Researcher: The surface this nanobody covers is a patch of loops and neighbouring helices on a bacterial acylphosphatase.

The target sequence is MFARKSRDEVEGGGAAASDAAGGDTRRIHVRFVGQVQGVGFRWTSQRVAFDLGLTGWVRNEPDGSVSMELQGPSEAVATFFTRLLESYRRFPISYTIDSKEDIPPMPGETEFSVRF

The starting binder is QVQLQESGGGLVQAGGSLRLSCAASGSTFSPDIYGWYRQAPGKEREFVAAIFIGGSTIYRDSVKGRFTISRDNAKNTVYLQMNSLKPEDTAVYYCLAGNFGYFDAFEYWGQGTQVTVSS

Co-folded model of the target and the binder:
Amino acid sequence: MFARKSRDEVEGGGAAASDAAGGDTRRIHVRFVGQVQGVGFRWTSQRVAFDLGLTGWVRNEPDGSVSMELQGPSEAVATFFTRLLESYRRFPISYTIDSKEDIPPMPGETEFSVRF
Amino acid sequence: QVQLQESGGGLVQAGGSLRLSCAASGSTFSPDIYGWYRQAPGKEREFVAAIFIGGSTIYRDSVKGRFTISRDNAKNTVYLQMNSLKPEDTAVYYCLAGNFGYFDAFEYWGQGTQVTVSS
């Protein structure tokens, strides 16, 4: 253990989200359906992911759905969905998660990007 | 800072129509979202409608098909066309505005306009 106290190995992932976890990085692929395009969903997702130290990407699909990959500590990944819902408390959109599945983590990913 | 001013409220008979307006002023900053809430006496404020900068809209179920929200971005104004009004629509109607991802931090409310629907 090095002498760098109070500093995490990963800037976003180590933000006190899961100090006891030791390598519990999770990556998921999620598909959202409903009122998810034209409502700032990709930008809101990016903001929530940034605040939680999560990486991945989000994209509008031609069929009106939104696809996302989300990576980080398991607790932060779970918190993302609550925070996303809370972001729309004042202007409630209606959506469901059509699919959500674990996928292999992507090493070296440092950002959550909006894809076009 | 953004100031929101509602207008167009009043007294109307059931089955009638009103058009509410909300003008944003004093802003160098254009809201991503406008919305309307309403509050009847003794009740909590409830969502009515919202319109996003790209034109997407959402409505409370009880007003779908009767109310239409629209915006004029050049005038920084949002409208609520209310048709087929019912006594249950009686409330103070509040305009609000906000931005994507910052609703709690950049949330602006108007002072409200009274809508009274007599039976």
């Amino acid at each position: 253990m090095f002498a760098r106290k109070s500093r995490d190995e990963v800037e976003g992932g180590g933000a006190a989200a899961s100090d006891a976890a030791g390598g519990d990085t999770r990556r998921i692929h999620v598909r959202f359906v409903g009122q998810v395009q034209g409502v700032g969903f990709r930008w809101t997702s990016q903001r929530v992911a940034f605040d939680l130290g999560l990486t991945g990407w989000v994209r509008n699909e031609p069929d009106g759905s939104v696809s996302m990959e989300l990576q980080g500590p398991s607790e932060a990944v779970a918190t993302f969905f609550t925070r996303l819902l809370e972001s729309y408390r004042r202007f409630p959109i209606s959506y469901t998660i059509d699919s959500k599945e674990d996928i292999p983590p992507m090493p070296g990913e440092t950002e959550f990007s909006v894809r076009f | 800072q953004v100031q929101l001013q509602e207008s167009g409220g009043g007294l109307v008979q059931a089955g009638g129509s009103l058009r509410l307006s909300c003008a944003a002023s004093g802003s160098t900053f254009s809201p991503d979202i406008y919305g309307w809430y309403r509050q009847a006496p003794g009740k909590e404020r409830e969502f009515v409608a919202a319109i996003f900068i790209g034109g997407s809209t959402i409505y409370r179920d009880s007003v779908k098909g009767r109310f239409t929200i629209s915006r004029d971005n050049a005038k920084n104004t949002v409208y609520l066309q209310m048709n087929s009004l019912k006594p249950e629509d009686t409330a103070v109607y509040y305009c609000l505005a906000g931005n994507f991802g910052y609703f709690d931090a950049f949330e602006y409310w108007g002072q409200g306009t009274q809508v009274t629907v007599s039976s």

Modeller: The structures and binding effects here are all predictions, and experiments might show otherwise. Numbering runs sequentially along each chain, with no antibody scheme. Changes are always in the binder, and the residues they touch are the target's. At the start, binder I33, F47, A50, I58, L96 and F103 gather around target F91, while binder Y37 hydrogen-bonds to the backbone of target R90.

Researcher: G35 in CDR1 grazes target F91, and F103 in CDR3 rests against Y88 and F91. Is G35T with F103I a gain or a loss?

Modeller: A large predicted loss. The mutant has no reliable placement on the target, so there are no new contacts to explain it. Threonine may crowd a spot where glycine has no side chain.

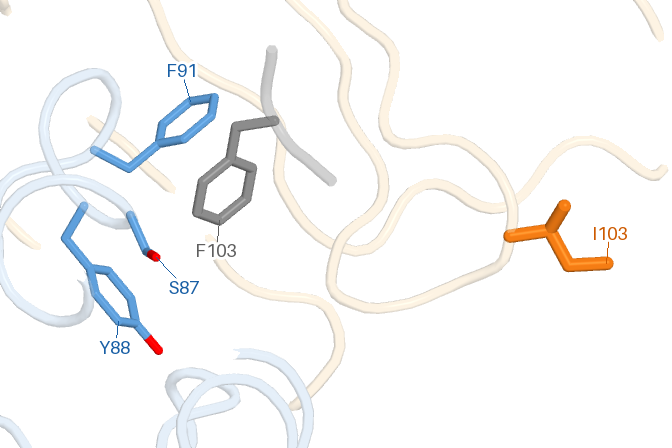
F103I overlaid on the earlier pose by target S87, Y88 and F91, with the old side chain gray, the new one orange and target residues blue. Only one of the repeated predictions is pictured each time, with dashes for its possible hydrogen bonds; the text follows the consensus of the predictions, so the two can differ.

Researcher: In CDR3, F100 lies against target V39 and G40, while E107 has no lasting contact. What is the impact of F100I with E107R?

Modeller: Predicted binding strength falls sharply. No dependable pose emerges, leaving it open whether the lost ring or the reversed charge matters more.

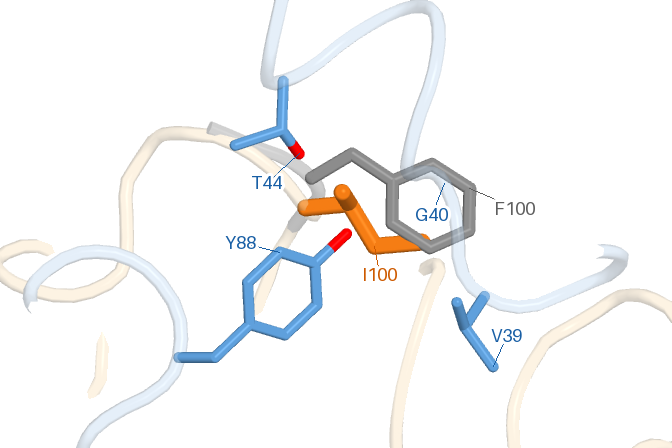
F100I overlaid on the earlier pose, with target V39, G40, T44 and Y88.

Researcher: I33 in CDR1 and A50 in CDR2 both touch target F91. Would you anticipate weaker binding from I33V with A50F?

Modeller: Yes, far weaker binding is expected. The pose becomes uncertain, but a phenyl ring plausibly overfills the space that alanine occupies beside F91.

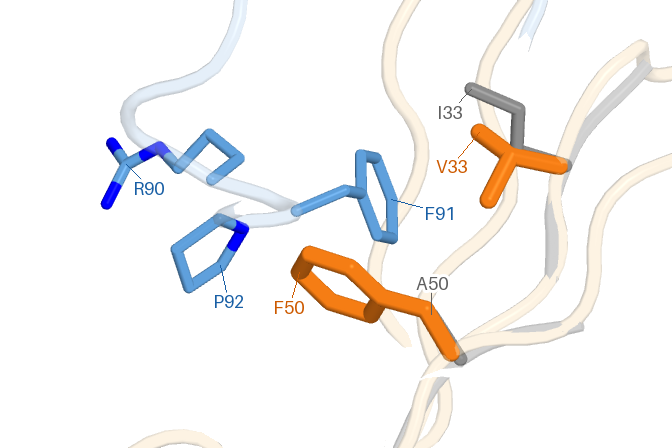
A50F and I33V overlaid on the earlier pose, with target R90, F91 and P92.

Researcher: L96 in CDR3 contacts target F91, and F103 contacts Y88 and F91. Up, down or flat for L96F with F103L?

Modeller: Far down, in the prediction, with no trustworthy pose. Reshaping two neighbours of F91 may spoil the fit, though neither change can be singled out.

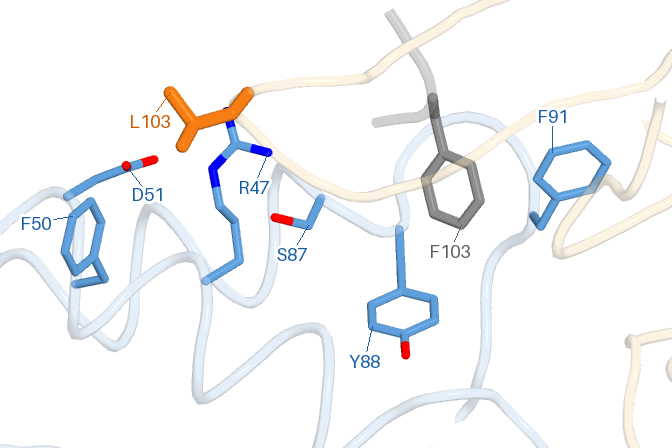
F103L overlaid on the earlier pose, with target R47, F50, D51, S87, Y88 and F91.

Researcher: S56 in CDR2 touches target G38 and hydrogen-bonds to its backbone. Does S56T help or hurt?

Modeller: It helps predicted binding, and this mutant becomes the best design so far. T56 sits against target V39, so the added methyl group probably supplies useful nonpolar contact.

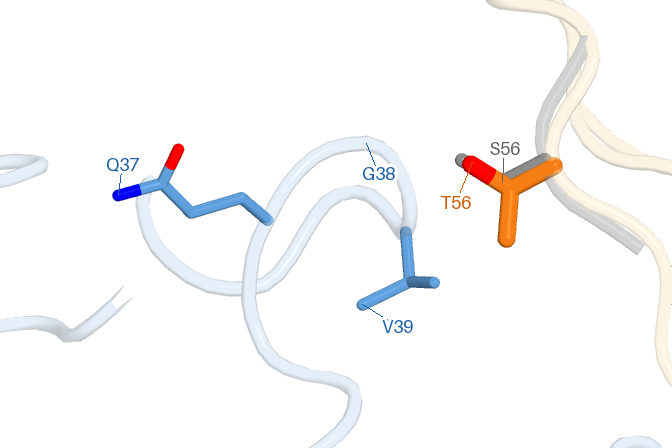
S56T beside target Q37, G38 and V39.

Researcher: In CDR3, Y102 leans on target R47, and F106 has no steady partner. Does Y102G with F106S bind more tightly than the best design so far?

Modeller: No, about as tightly by prediction, and neither change is kept. G102 only brushes target S87, which suggests that the tyrosine's contact is dispensable in this design.

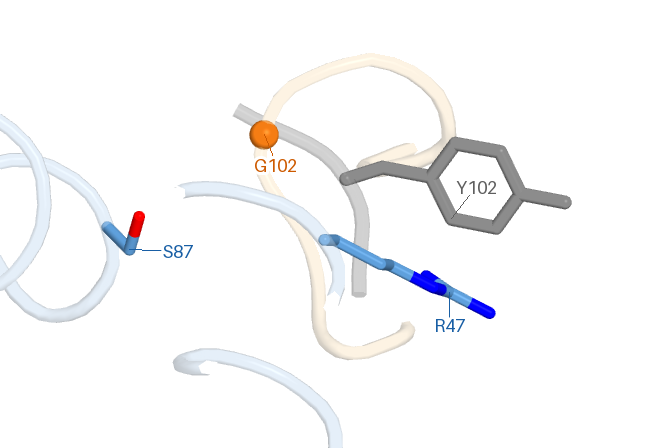
Y102G with target R47 and S87.

Researcher: In CDR2, F52 now touches target V39 and I93, and I58 touches F91 and P92. Is F52W with I58Y a gain or a loss?

Modeller: A heavy computed loss, with no settled pose. Both replacements are larger, so I infer that these target loops leave too little room for at least one.

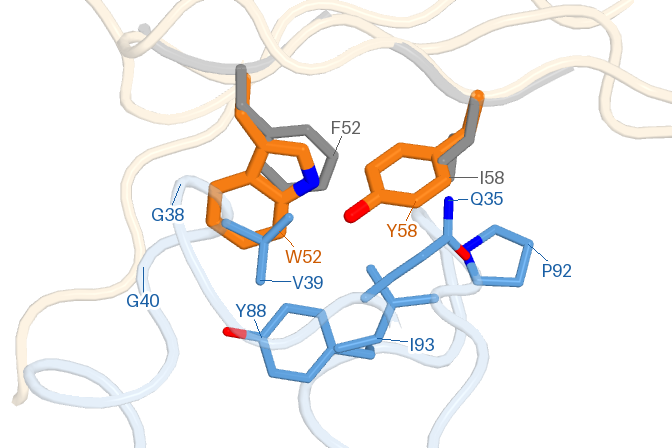
F52W and I58Y overlaid on the earlier pose, near target Q35, V39, Y88, P92 and I93.

Researcher: I33 meets target F91, while D104 in CDR3 makes no regular contact. What is the impact of I33V with D104G?

Modeller: Modelled binding strength increases, and both changes carry forward. V33 still meets F91, and G104 has no steady partner. Binder T56 and E107 gain packing against target G38 and R90 respectively, while binder F100 leaves W43. A better fit at F91 or a more flexible CDR3 could be responsible. Tolerance of valine here also points to A50F as the earlier problem.

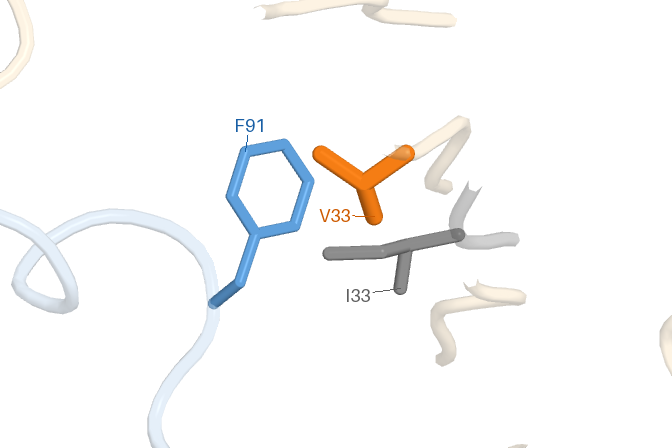
I33V beside target F91.

Researcher: L96 touches target F91, and F100 now lies on Y88 and F91. Would you anticipate weaker binding from L96W with F100L?

Modeller: Yes, weaker binding is predicted. W96 reaches R90 and F91, while L100 touches T44 and Y88 and hydrogen-bonds to R47 through its backbone. But the pose shifts, and binder Y37, E107 and W109 lose their packing against R90. Tryptophan may be wedging them away.

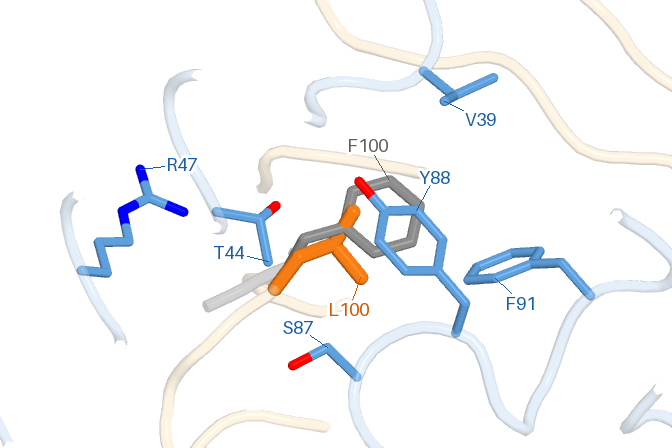
F100L among target V39, T44, R47, S87, Y88 and F91.

Researcher: T56 contacts target G38 and V39, with a hydrogen bond to the G38 backbone, and F103 currently rests on R83. Up, down or flat for T56S with F103S?

Modeller: Down, as computed. S56 keeps only the packing against G38, and S103 has no stable contact. Both changes remove nonpolar surface, and the result agrees with the earlier preference for threonine.

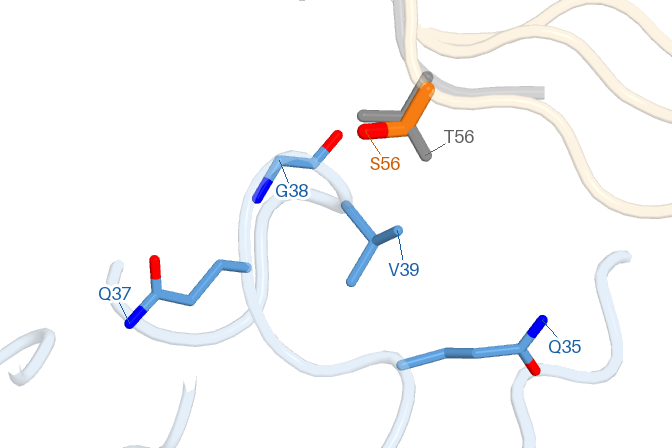
T56S with target Q35, Q37, G38 and V39.

Researcher: V33 and L96 both press against target F91. Does V33N with L96D help or hurt?

Modeller: It hurts predicted binding badly. The binder shifts, N33 hydrogen-bonds to target R90, and D96 forms a salt bridge with it. These polar contacts apparently cannot replace the hydrophobic cover over the F91 ring.

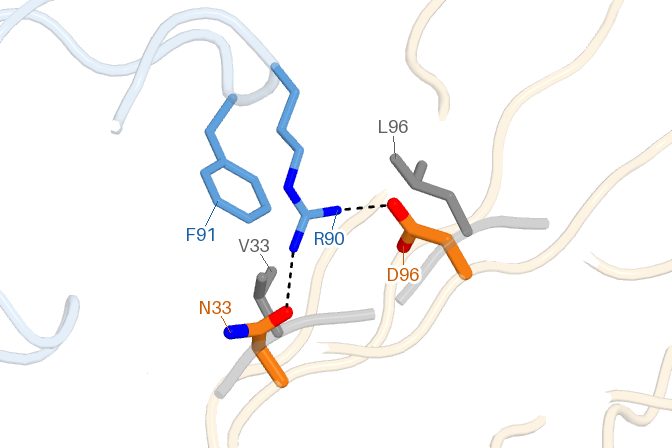
V33N and L96D with target R90 and F91.

Researcher: L96 sits against target F91, while A105 in CDR3 has no lasting contact. Does L96I with A105S bind more tightly?

Modeller: Yes, more tightly by prediction, making this the best design so far. I96 touches both R90 and F91, while S105 finds no steady partner. Binder F100 picks up target W43 and binder F103 picks up F91, although A50 loses its packing on F91 and T56 its hydrogen bond. Isoleucine's branching may fit better, but its effect is not separated from that of A105S.

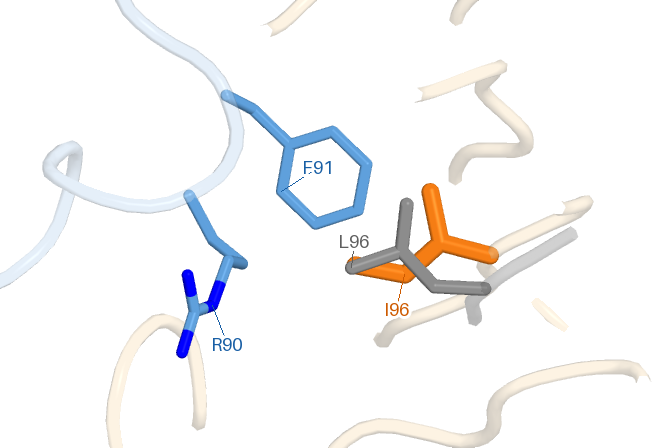
L96I beside target R90 and F91.

Researcher: F103 now lies against target S87, Y88 and F91. Is F103S alone a gain or a loss?

Modeller: A predicted loss. S103 merely skims D51 and R83. Binder F100 trades target W43 for Y88, and T56 recovers its hydrogen bond to G38. That seems too little to offset the packing lost with a small polar side chain.

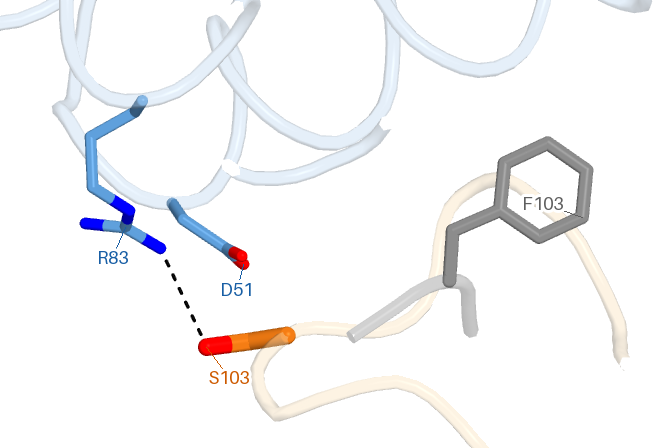
F103S near target D51 and R83, with the old binder overlaid on the new pose.

Researcher: I96 contacts target R90 and F91, and G101 in CDR3 lightly touches W43, T44 and R47. What is the impact of I96W with G101Q?

Modeller: Computed binding strength drops steeply. W96 retains both partners, Q101 rests on R47, and binder F47 and F52 gain contact with F91, but binder W109 loses R90. The contacts hardly explain so large a drop, though both mutants carrying W96 disturb packing around R90.

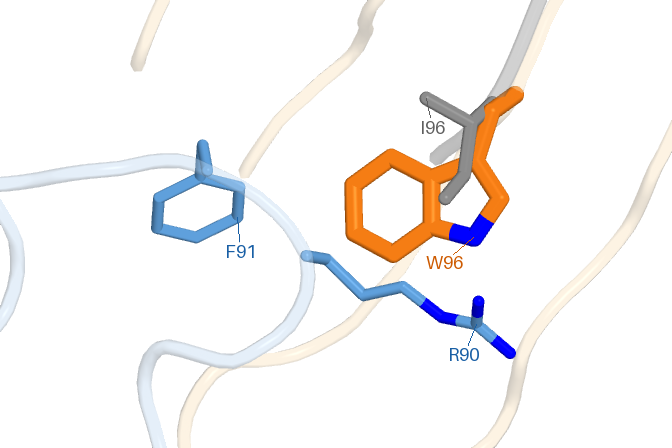
I96W beside target R90 and F91.

Researcher: A50 and the CDR3 residue G98 each just graze target F91. Would you anticipate weaker binding from A50L with G98V?

Modeller: Yes, much weaker binding is expected. The binder takes a different pose, with L50 on target W43 and Q46, and V98 on W43. Small residues here probably leave room for F91, so a light contact need not mean a gap to fill.

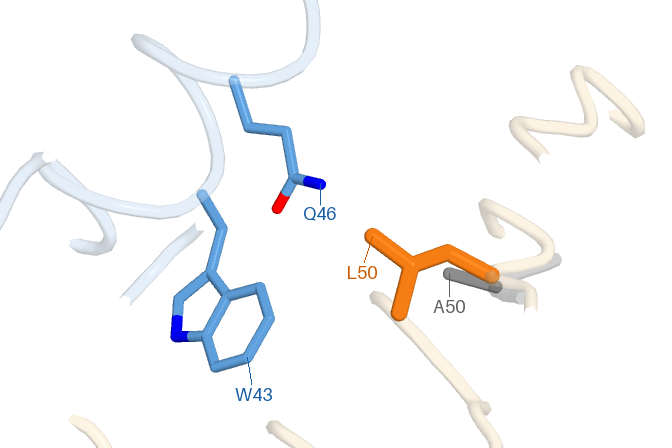
A50L near target W43 and Q46, with the old binder overlaid on the new pose.

Researcher: With I96 against target R90 and F91, and G101 brushing W43, T44 and R47, is I96A with G101D up, down or flat?

Modeller: Far down, as modelled. A96 has no steady contact, and D101 only grazes R47 and S87. In the shifted pose, binder F103 leaves Y88 and F91, and E107 loses its salt bridge to R90. Binder F47 and F52 reach F91 and T56 bonds to G38, without making up the difference. Alanine may be too short, or aspartate may distort the loop.

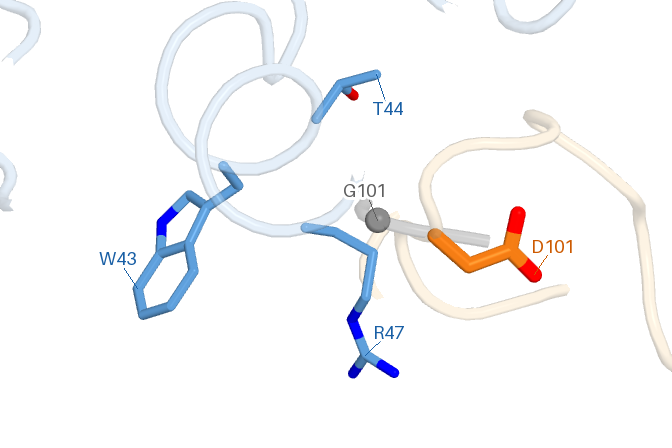
G101D with target W43, T44 and R47.

Researcher: I96 meets target R90 and F91, and F100 covers V39, G40 and W43. Does I96F with F100N help or hurt?

Modeller: It hurts greatly in the prediction, leaving no reliable pose to interpret. Every mutant with an aromatic residue at 96 fares poorly, which suggests crowding, although each carries a second change.

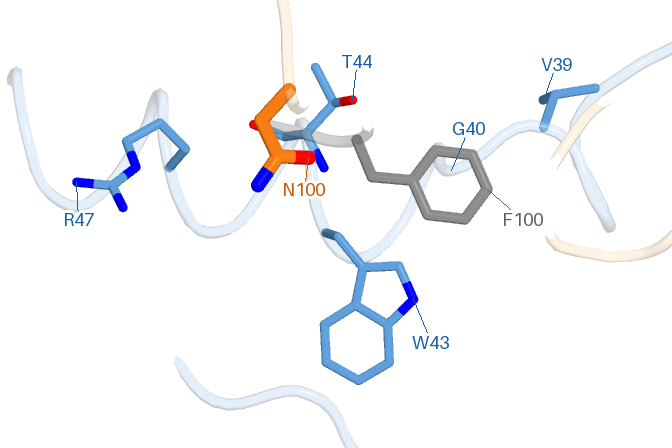
F100N with target V39, G40, W43, T44 and R47.

Researcher: V33 touches target F91, and F103 touches S87, Y88 and F91. Does V33A with F103P bind more tightly?

Modeller: Yes, tighter binding is predicted, and both changes are kept. A33 still meets F91, while P103 rests on target D51. Binder D32 gains a salt bridge to R47, A50 regains F91, and F52 reaches Y88, as F100 leaves V39, G40 and W43. Proline may set CDR3 in a favorable shape, or alanine may let its neighbours settle closer.

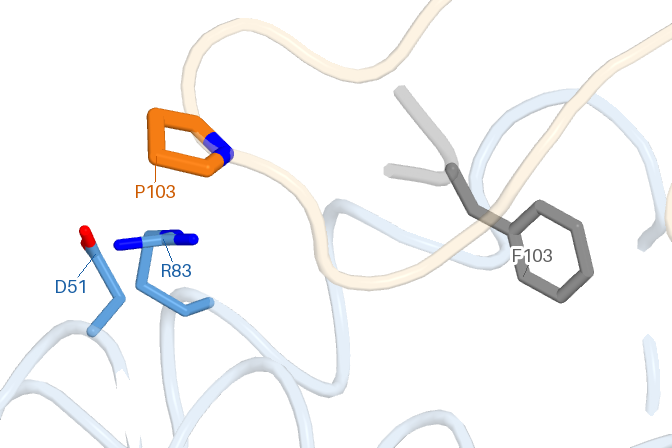
F103P near target D51 and R83, with the old binder overlaid on the new pose.

Researcher: Y102 now lies against target R47 and hydrogen-bonds to it, and P103 touches D51. Is Y102Q with P103W a gain or a loss?

Modeller: A large predicted loss. Q102 scarcely reaches R47, and W103 has no steady partner. Binder D32 loses its salt bridge, and F100 its contact with S87. Since an earlier design tolerates losing the tyrosine, I suspect the proline's replacement, though Y102 may matter more in this arrangement.

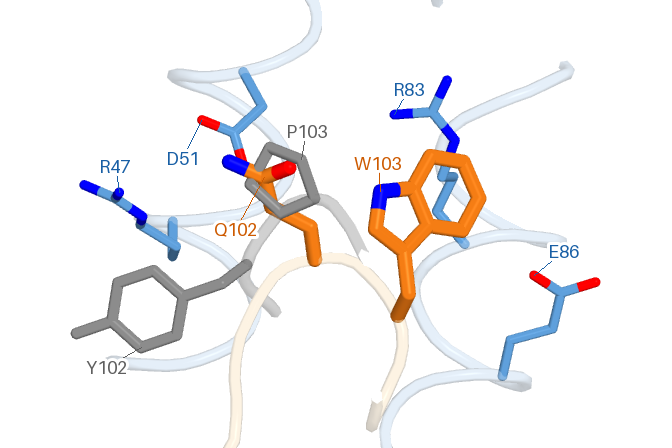
Y102Q and P103W with target R47, D51, R83 and E86.

Researcher: Which design is best overall?

Modeller: The one carrying I33A, S56T, L96I, F103P, D104G and A105S relative to the start. It is predicted to bind far better, with a confidently modelled interface.

Its sequence is QVQLQESGGGLVQAGGSLRLSCAASGSTFSPDAYGWYRQAPGKEREFVAAIFIGGTTIYRDSVKGRFTISRDNAKNTVYLQMNSLKPEDTAVYYCIAGNFGYPGSFEYWGQGTQVTVSS

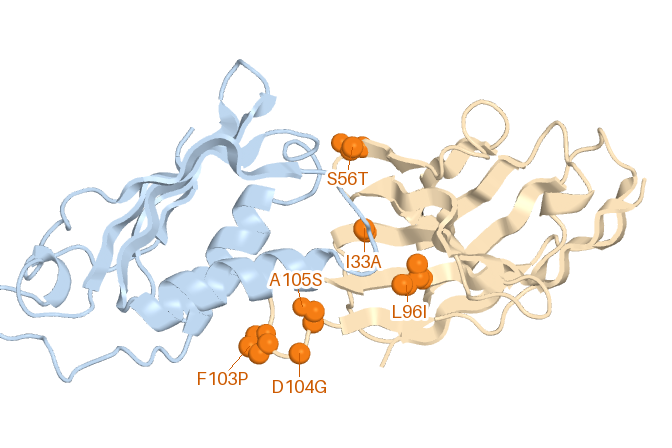
The final complex, with the target pale blue, the binder pale orange and side chains that differ from the start as orange spheres.

Researcher: What does this target want from a binder?

Modeller: The predictions favor a fitted hydrophobic pocket for target F91, formed by binder A33, A50, F52, I96 and F100. That means small side chains at 33 and 50, a medium branched one at 96, and phenylalanine retained at 52 and 100. Beside the pocket, binder F47 and I58 cover target P92, while Y37, E107 and W109 hold target R90 through a hydrogen bond to its backbone, a salt bridge and packing.

At the edges, they favor threonine at 56 against target G38 and V39. Along the helices, binder D32 and Y102 engage target R47, the G101 backbone hydrogen-bonds to R83 and S87, and P103 meets D51.

They disfavor extra bulk around the pocket, polar replacements at 33 and 96 even when these form new bonds, and serine at 103. Mutants that replace the binder's glycines at 35, 98 or 101 also fare poorly. Only S56T and F103S appear as single changes, so the other preferences are inferred from pairs.